# Fitting a nanobody to a helical face of a GntR-type protein

A helical surface that mixes nonpolar and charged side chains poses a chemical problem: a binder must cover the nonpolar atoms while leaving each charge with water or a suitable partner. The target here, an HTH gntR-type domain-containing protein, presented such a surface. All structures were computed, and every effect on binding was a prediction from the modelled interface, with nothing measured.

Target sequence: MIEQMRVDRSAPTLRELTLEKLRDAISQGFYRPGDRLIERTLCDQLGVSRTVVREVLRHLETEGLVETVAHSGPIVARLDPEQVQEIYEIRALLESEAARACAQLATPALMKQLREIRKEIEDAFDESDFRRVLAYTERFYEAMFAGGHKLMMHQVVKSLNGRINQLRSVTISSPGRGAESNREMNRLLSAIAKKDGDAAAAASLEHVRRAASIAMAALAEQESDQSA

Starting nanobody, numbered sequentially along the chain: EVQLVESGGGLVQPGGSLTLSCAASGFTFGPIFMAWYRQAPGKKRELVAGVFLIGWTNYMDSVKGRFTISRDNAKNSVYLQMNSLRAEDTAVYYCAAFGKVGGSGLRTYWGQGTLVTVSS

This is the structural model for those sequences.
């Protein structure tokens, strides 16, 4: 009975590998909102069949990273300002409560983990390694949600990770954002270390609000440069 | 047709105060985000403060505690109260509104700019 229901997860399929690579390319900003996703070009770039590409694009459409436009075909999903605001509202609600709980439940082992991840993020900013910034930022939030015993809240945020990382990739390369973000995150980490749940929630919310403004501005600058 | 009209700039001594105003017209729906940018001579335009339709505000670090942004959603107007002004605040200040008109994607609309000079 149990063996008949077992899914073999020992090796990813070509479809799963292709899906992950294209999702990462979109989330990291190699393909920007509104970019056309031409099947033949993707076949050549990814080294896979047209059938695999179509299945991957259909799956990304269900995740909201791809949309199909009549007569134009699939494009990277566009980010309208209402969607941007709502994504940040979801982040604010869930991340601030996870930060509160994390501070209330913090252990020395958790603090060591968070400080180590934090150093990796600072180093990645110093090196302008924005892929590493995104990767370690995800690890930071994973540890924070786990530390607060908010695993279901983390699953909700993870369902938006493609969109969240799209927005982060737009903002993290902005001049001065690295130092500003580091100060915001240091305030959060200090509040967690002091087990001050209210301060941790407030620091998380402040970070989210500033990130939202920087994302909106960065998207607007991209539109202005192309329109001018 | 969308227009943003700024006012309130001028010459002020260090430690003084000014209020900038921007009235937006021509939007079918209120802009999701309105902001004040500034540009000093020879420098890139930078985001000073922003306010979302839902009331969230944010500020660049150097103006926190000195500047207050607010908006009147009924008039689509945004205000920047600037207190404890310093010489480094001298710049042309631009109002910006982020939103869409009709079914179009994200658009940015800019005001003409208003000069703020902080000098003794």
């Amino acid at each position: 009975m149990i063996e008949q229901m077992r899914v073999d997860r020992s090796a990813p399929t070509l479809r799963e590998l292709t899906l992950e690579k294209l999702r990462d390319a979109i989330s990291q900003g190699f393909y920007r909102p509104g970019d056309r996703l031409i099947e033949r070009t993707l076949c050549d770039q990814l080294g896979v069949s047209r059938t695999v590409v179509r299945e991957v694009l259909r799956h990304l459409e269900t995740e909201g990273l791809v949309e199909t436009v009549a007569h134009s075909g699939p494009i990277v999903a566009r980010l309208d300002p209402e969607q941007v605001q709502e994504i940040y509202e979801i982040r604010a609600l869930l991340e601030s409560e996870a930060a509160r709980a994390c501070a209330q439940l913090a252990t020395p082992a958790l603090m060591k983990q968070l400080r180590e991840i934090r150093k990796e993020i600072e180093d990645a900013f110093d090196e302008s390694d924005f892929r590493r910034v995104l990767a370690y930022t995800e690890r930071f939030y994973e540890a924070m949600f786990a530390g607060g015993h908010k695993l279901m809240m983390h699953q909700v945020v993870k369902s938006l990770n493609g969109r969240i990382n799209q927005l982060r990739s737009v903002t993290i390369s902005s001049p001065g954002r690295g130092a500003e973000s580091n100060r915001e995150m240091n305030r959060l980490l200090s509040a967690i270390a002091k087990k001050d749940g209210d301060a941790a929630a407030a620091a998380s919310l402040e970070h989210v609000r500033r990130a939202a403004s920087i994302a909106m501005a960065a998207l607007a600058e991209q539109e202005s440069d192309q329109s001018a | 047709e969308v227009q943003l009209v700024e006012s309130g700039g001028g010459l002020v001594q260090p430690g003084g105060s000014l209020t900038l105003s921007c009235a937006a017209s021509g939007f079918t729906f209120g802009p999701i985000f309105m902001a004040w940018y500034r540009q000093a001579p020879g420098k890139k335009r930078e985001l000073v403060a922003g306010v979302f339709l839902i009331g969230w505000t944010n500020y660049m670090d150097s103006v926190k505690g000195r500047f207050t942004i607010s908006r009147d959603n009924a008039k689509n107007s945004v205000y920047l109260q600037m207190n404890s002004l310093r010489a480094e605040d001298t710049a042309v200040y631009y109002c910006a509104a982020f939103g869409k008109v009709g079914g179009s994607g994200l658009r940015t609309y800019w005001g003409q700019g208003t000069l703020v000079t902080v000098s003794s």

The nanobody lay across two mostly helical stretches of the target, around Pro81 to Ala92 and Arg209 to Ala220, using all three CDR loops and part of its framework. Each trial made one mutation in the best design so far and was compared with that design.

## Trial 1: K100A

Predicted binding after K100A was greatly reduced. Lys100 in CDR3 had only grazed the target's Asp80, yet the alanine variant could not be placed reliably. So slight a contact did not explain the loss, though a positive charge near this acidic residue may have mattered.

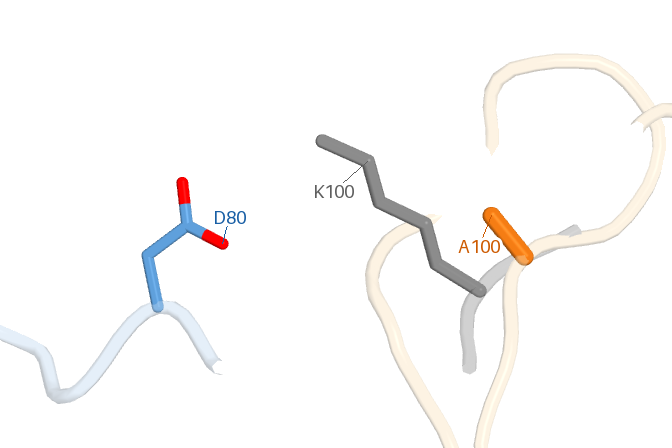
K100A beside the target's Asp80, with the old side chain in gray, the new one in orange and the target in blue. In every panel, a dashed line is a polar contact in that particular model; the text counts only contacts that most of the models share.

## Trial 2: W56E

Carrying W56E, the binder was expected to attach far less firmly. Trp56 in CDR2 had rested against the target's Tyr88, Glu89, Ala92 and Arg209, and no dependable arrangement emerged without it. Glutamate probably gave up broad packing while bringing a negative charge toward Glu89.

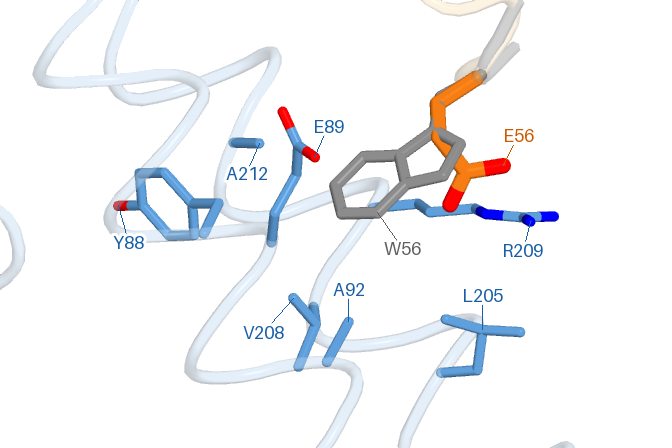
W56E laid onto the earlier design's pose, with target residues including Tyr88, Glu89, Ala92 and Arg209.

## Trial 3: F33V

The F33V mutation sharply reduced predicted affinity. Phe33 in CDR1 had covered the target's Ser213 and Met216, whereas the variant's position was uncertain. Valine is also nonpolar, but was probably too short to replace the ring.

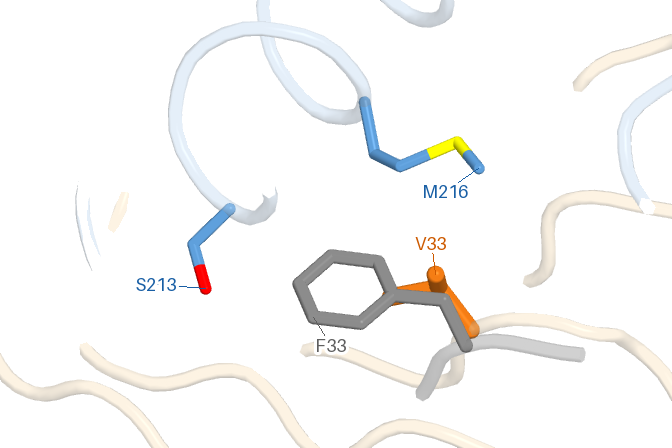
F33V with the target's Ser213 and Met216.

## Trial 4: F52E

The F52E variant was predicted to associate less readily than the best design so far. Phe52 in CDR2 had lain against the target's Gln85, Ala212 and Ser213, and the variant had no convincing fit. None of those neighbours offered a positive charge to repay glutamate for leaving water, a likely cause.

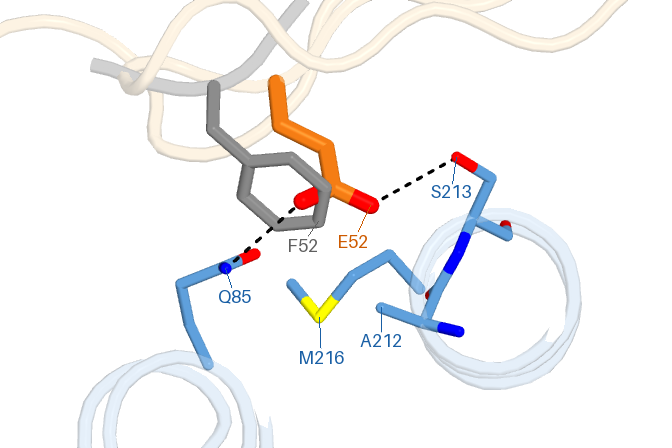
F52E with the target's Gln85, Ala212, Ser213 and Met216.

## Trial 5: I32L

I32L weakened modelled binding. Ile32 in CDR1 had fitted against the target's Pro81, Glu82 and Gln85, but the leucine variant's contacts could not be trusted. The two side chains are isomers that branch at different carbons, which suggested that shape mattered here.

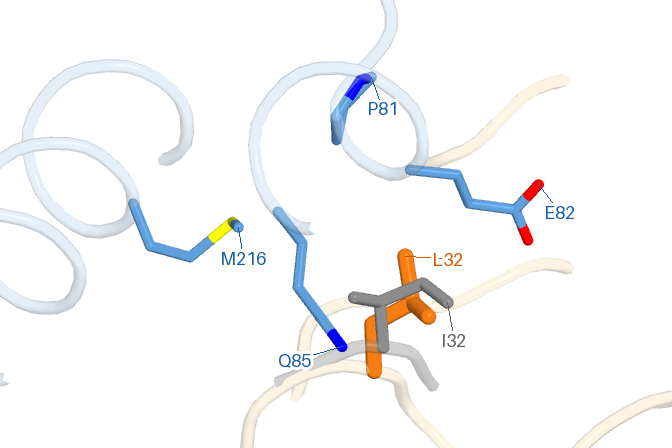
I32L with the target's Pro81, Glu82, Gln85 and Met216.

## Trial 6: W56H

Given W56H, binding was expected to be much diminished. No clear binding geometry replaced the packing of the binder's Trp56 against the target's Tyr88, Glu89, Ala92 and Arg209. Histidine retained an aromatic ring, but apparently one too small or too polar to span this patch.

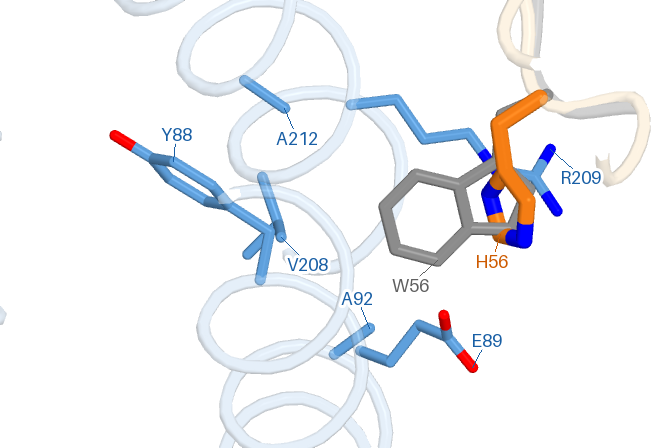
W56H laid onto the earlier design's pose, with target residues including Tyr88, Glu89, Ala92 and Arg209.

## Trial 7: K100R

Predicted binding after K100R was about unchanged. Where the binder's lysine had brushed the target's Asp80, arginine formed salt bridges with Asp80 and Glu82. Such pairs compete with water, which may explain why they added little. Lys100 was retained.

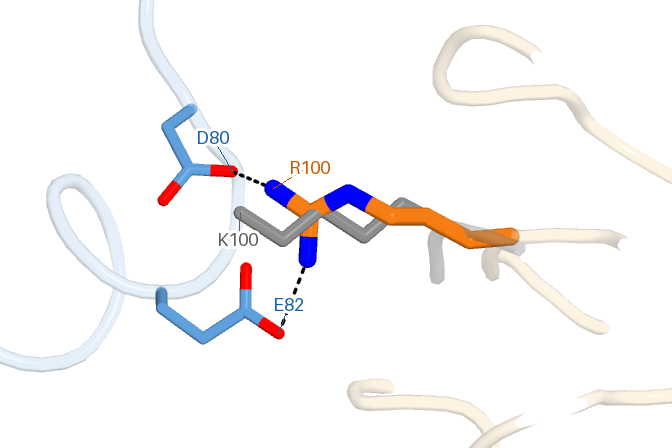
K100R with the target's Asp80 and Glu82.

## Trial 8: F98D

Carrying F98D, the binder was predicted to attach less firmly. Phe98 in CDR3 had covered the target's Met216, Ala217 and Ala220, and the variant's placement was unresolved. A short, charged side chain presumably suited this nonpolar strip poorly. The starting nanobody remained the best design so far.

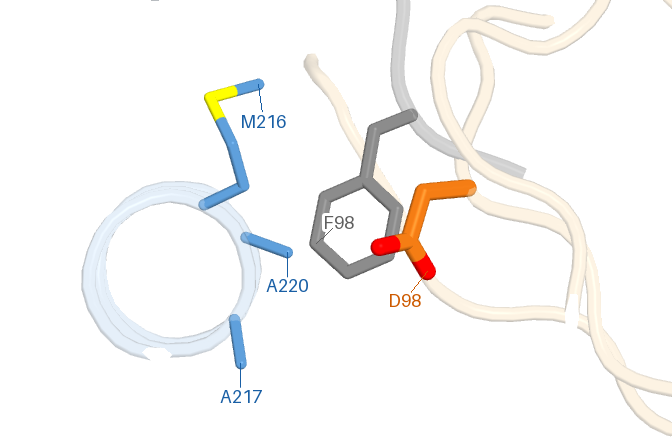
F98D with the target's Met216, Ala217 and Ala220.

## Trial 9: L106Y

The L106Y mutation greatly enhanced predicted affinity and was carried forward. Leu106 in CDR3 had touched the target's Pro81, Met216 and Leu219. Tyrosine instead lay against Pro81 and Glu82 and hydrogen-bonded to Glu82. A ring tipped with a hydroxyl plausibly suited a proline next to a carboxylate.

The neighbouring contacts changed too. The binder's Ile32, Trp56 and Phe98 gained packing with the target's Met216, Ala212 and Pro81, respectively. Meanwhile, the target's Ser213 lost its packing with the binder's Phe33 and Leu47 and a hydrogen bond with Asn58.

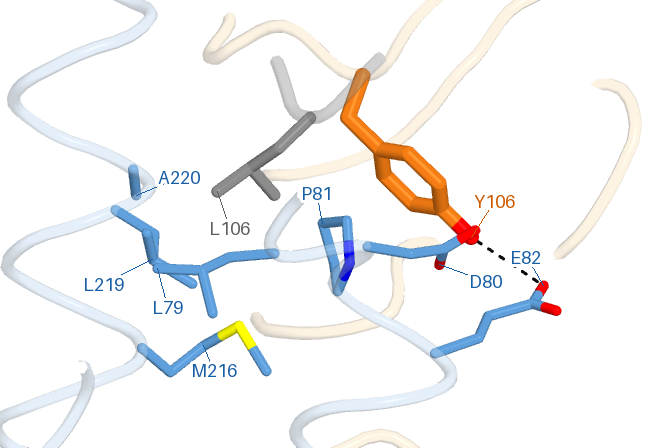
L106Y with target residues including Pro81, Glu82, Met216 and Leu219.

## Trial 10: W56K

The W56K variant was predicted to associate far less readily. The binder's Trp56 had spanned the target's Tyr88, Glu89, Ala92, Arg209 and Ala212, and lysine yielded no reliable complex. With glutamate and histidine also disfavoured, the likeliest common cause was loss of the broad indole ring.

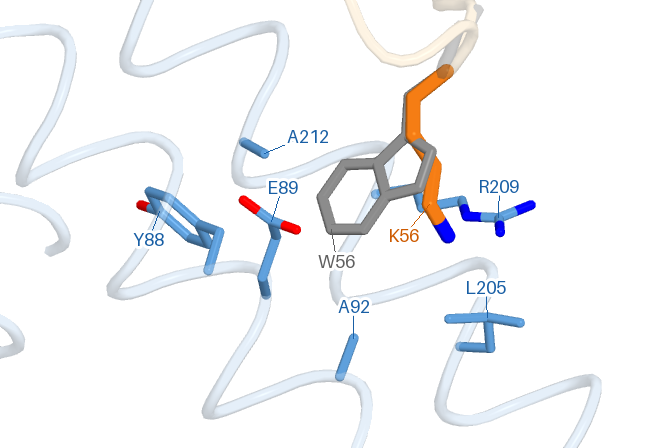
W56K laid onto the earlier design's pose, with target residues including Tyr88, Glu89, Arg209 and Ala212.

## Trial 11: L53N

L53N strengthened modelled binding and was kept alongside L106Y. Leu53 in CDR2 had scarcely reached the target's Gln85, whereas asparagine hydrogen-bonded to it. The gain probably came from exchanging an underused nonpolar group for an amide that could pair with glutamine.

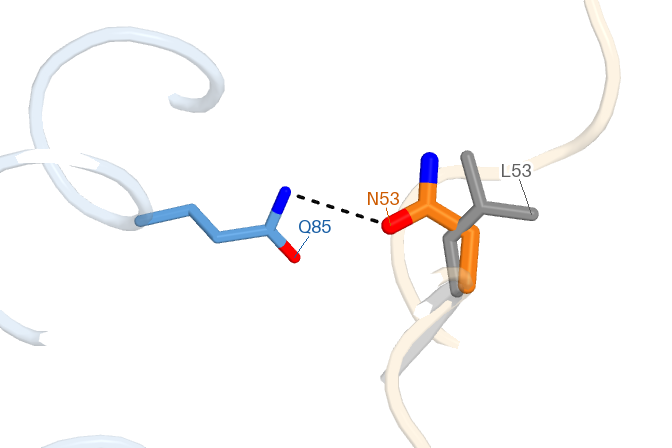
L53N with the target's Gln85.

## Trial 12: I32K

Given I32K, expected binding was greatly diminished. Lysine formed a salt bridge with the target's Glu82 but surrendered isoleucine's packing against Pro81, Glu82, Gln85 and Met216. The nanobody shifted, bringing its Pro31 onto the target's Glu82, while its Ile54 and Trp56 lost packing with the target's Gln85 and Glu89, respectively. The new charge pair apparently could not compensate for the disturbed fit.

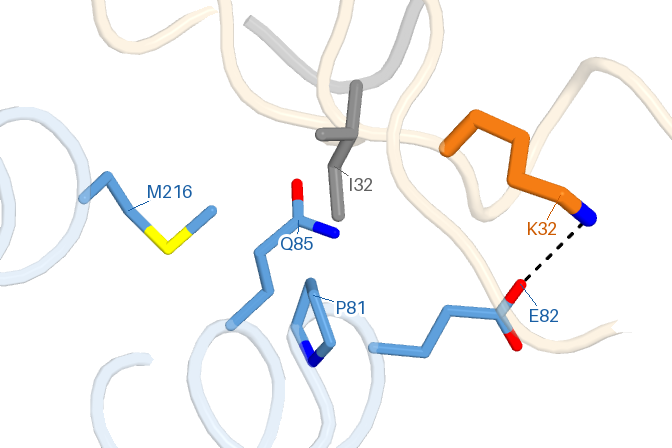
I32K with the target's Pro81, Glu82, Gln85 and Met216.

## Trial 13: F52L

Predicted binding after F52L was improved, and the mutation was carried forward. Leucine kept phenylalanine's contacts with the target's Ala212, Ser213 and Met216 but released Gln85. Elsewhere, the binder's Tyr37 met the target's Glu221, and its Lys64 formed a salt bridge with the target's Glu180. The packing of the binder's Asn58 moved from the target's Arg210 to Ile214. A smaller side chain that remained nonpolar may have let the surrounding surfaces settle together.

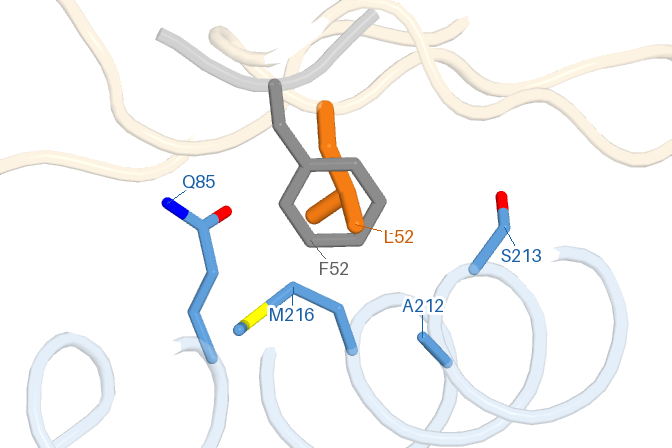
F52L with the target's Gln85, Ala212, Ser213 and Met216.

## Trial 14: N58D

Carrying N58D, the binder was expected to attach about as firmly as before. Asn58 in CDR2 had touched the target's Ser213 and Ile214, with a backbone hydrogen bond to Ser213. Aspartate exchanged these for a salt bridge with the target's Arg210, and the binder's Leu52 also lost its packing with Ser213. The trade seemed roughly even, and Asn58 stayed.

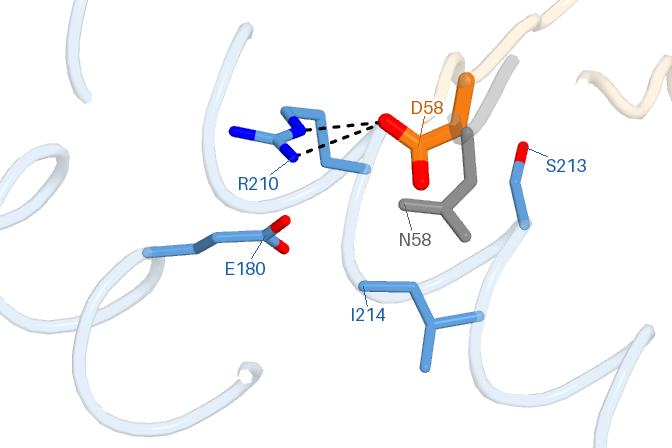
N58D with the target's Glu180, Arg210, Ser213 and Ile214.

## Trial 15: I32T

The I32T mutation strongly reduced predicted affinity. Isoleucine had fitted against the target's Pro81, Glu82, Gln85 and Met216, but threonine held no consistent contact. The nanobody shifted, and the target's Gln85 lost its hydrogen bond to the binder's Asn53 and its packing with Ile54, meeting the binder's Pro31 and Leu52 instead. Threonine branches as isoleucine does, so branching alone seemed insufficient.

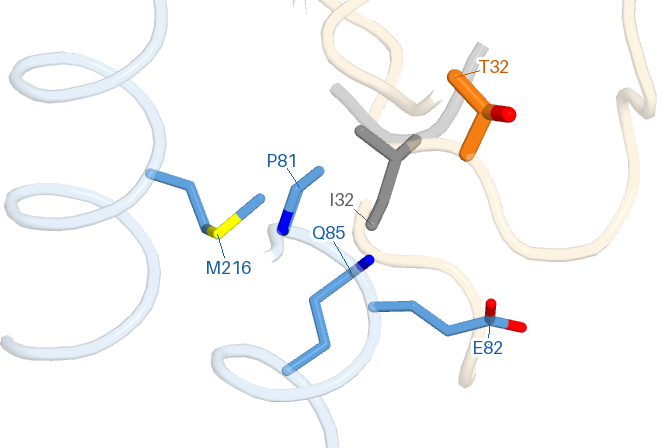
I32T with the target's Pro81, Glu82, Gln85 and Met216.

## Trial 16: I32S

The I32S variant was predicted to associate much less readily. In place of isoleucine's packing, serine only skimmed the target's Gln85, which again exchanged contacts with the binder's Asn53 and Ile54 for Pro31 and Leu52. Together, the variants at this position suggested a need for both isoleucine's nonpolar bulk and its shape.

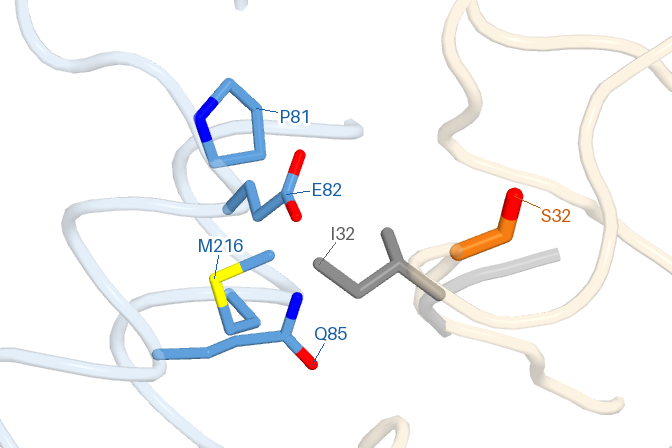
I32S with the target's Pro81, Glu82, Gln85 and Met216.

## Trial 17: Y106R

Y106R greatly weakened modelled binding. Arginine lay against the target's Arg78, Leu79, Pro81 and Glu223, hydrogen-bonding to the Leu79 backbone and forming a salt bridge with Glu223. However, tyrosine's hydrogen bond to Glu82 disappeared, and the binder's Ile32 lost its packing with the target's Pro81, Glu82 and Gln85. Those losses probably outweighed the new contacts, and Tyr106 stayed.

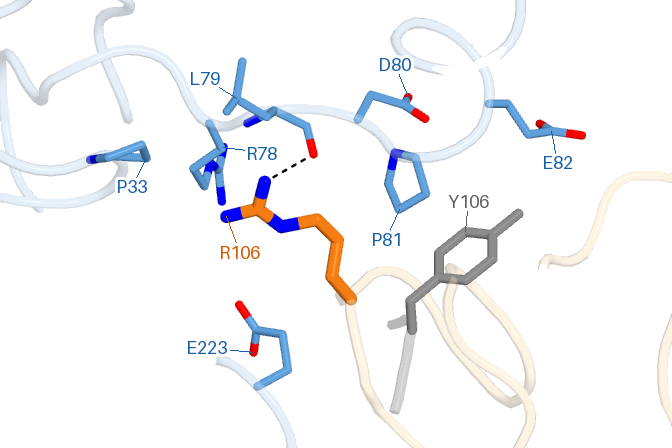
Y106R with target residues including Arg78, Leu79, Pro81, Glu82 and Glu223.

## The design carrying F52L+L53N+L106Y

The best design overall carried F52L+L53N+L106Y. It was predicted to bind far better than the starting nanobody, and its interface was modelled with confidence.

Final sequence: EVQLVESGGGLVQPGGSLTLSCAASGFTFGPIFMAWYRQAPGKKRELVAGVLNIGWTNYMDSVKGRFTISRDNAKNSVYLQMNSLRAEDTAVYYCAAFGKVGGSGYRTYWGQGTLVTVSS

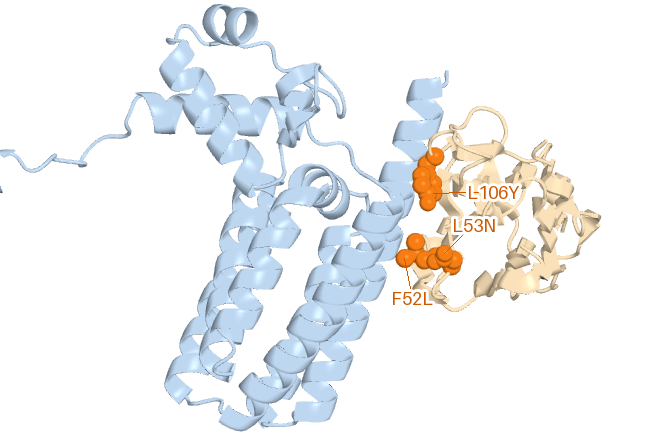
The whole final complex, with the target in pale blue, the binder in pale orange and the side chains of F52L+L53N+L106Y as orange spheres.

## What this target wants from a binder

The predictions favoured a well-fitted nonpolar core on the binder. Trp56 bridged the target's two helical stretches, Ile32 fitted beside the target's Pro81 and Gln85, and the binder's Phe33 and Phe98 covered the surface around the target's Met216. At binder position 52, leucine was preferred to either a larger ring or an acid.

Around that core, the predictions favoured neutral hydrogen-bonding side chains: Tyr106 for the target's Glu82, and Asn53 for its Gln85. Binder position 100 appeared to need a long, positive side chain, either lysine or arginine, while position 58 accepted asparagine or aspartate.

The changes to avoid, by these predictions, were placing charged or polar groups in the core, shrinking the binder's Phe33, and even modestly reshaping its Ile32. New salt bridges at a mutated position never improved predicted binding, and where the packing of Ile32 was lost along the way, the design fared far worse.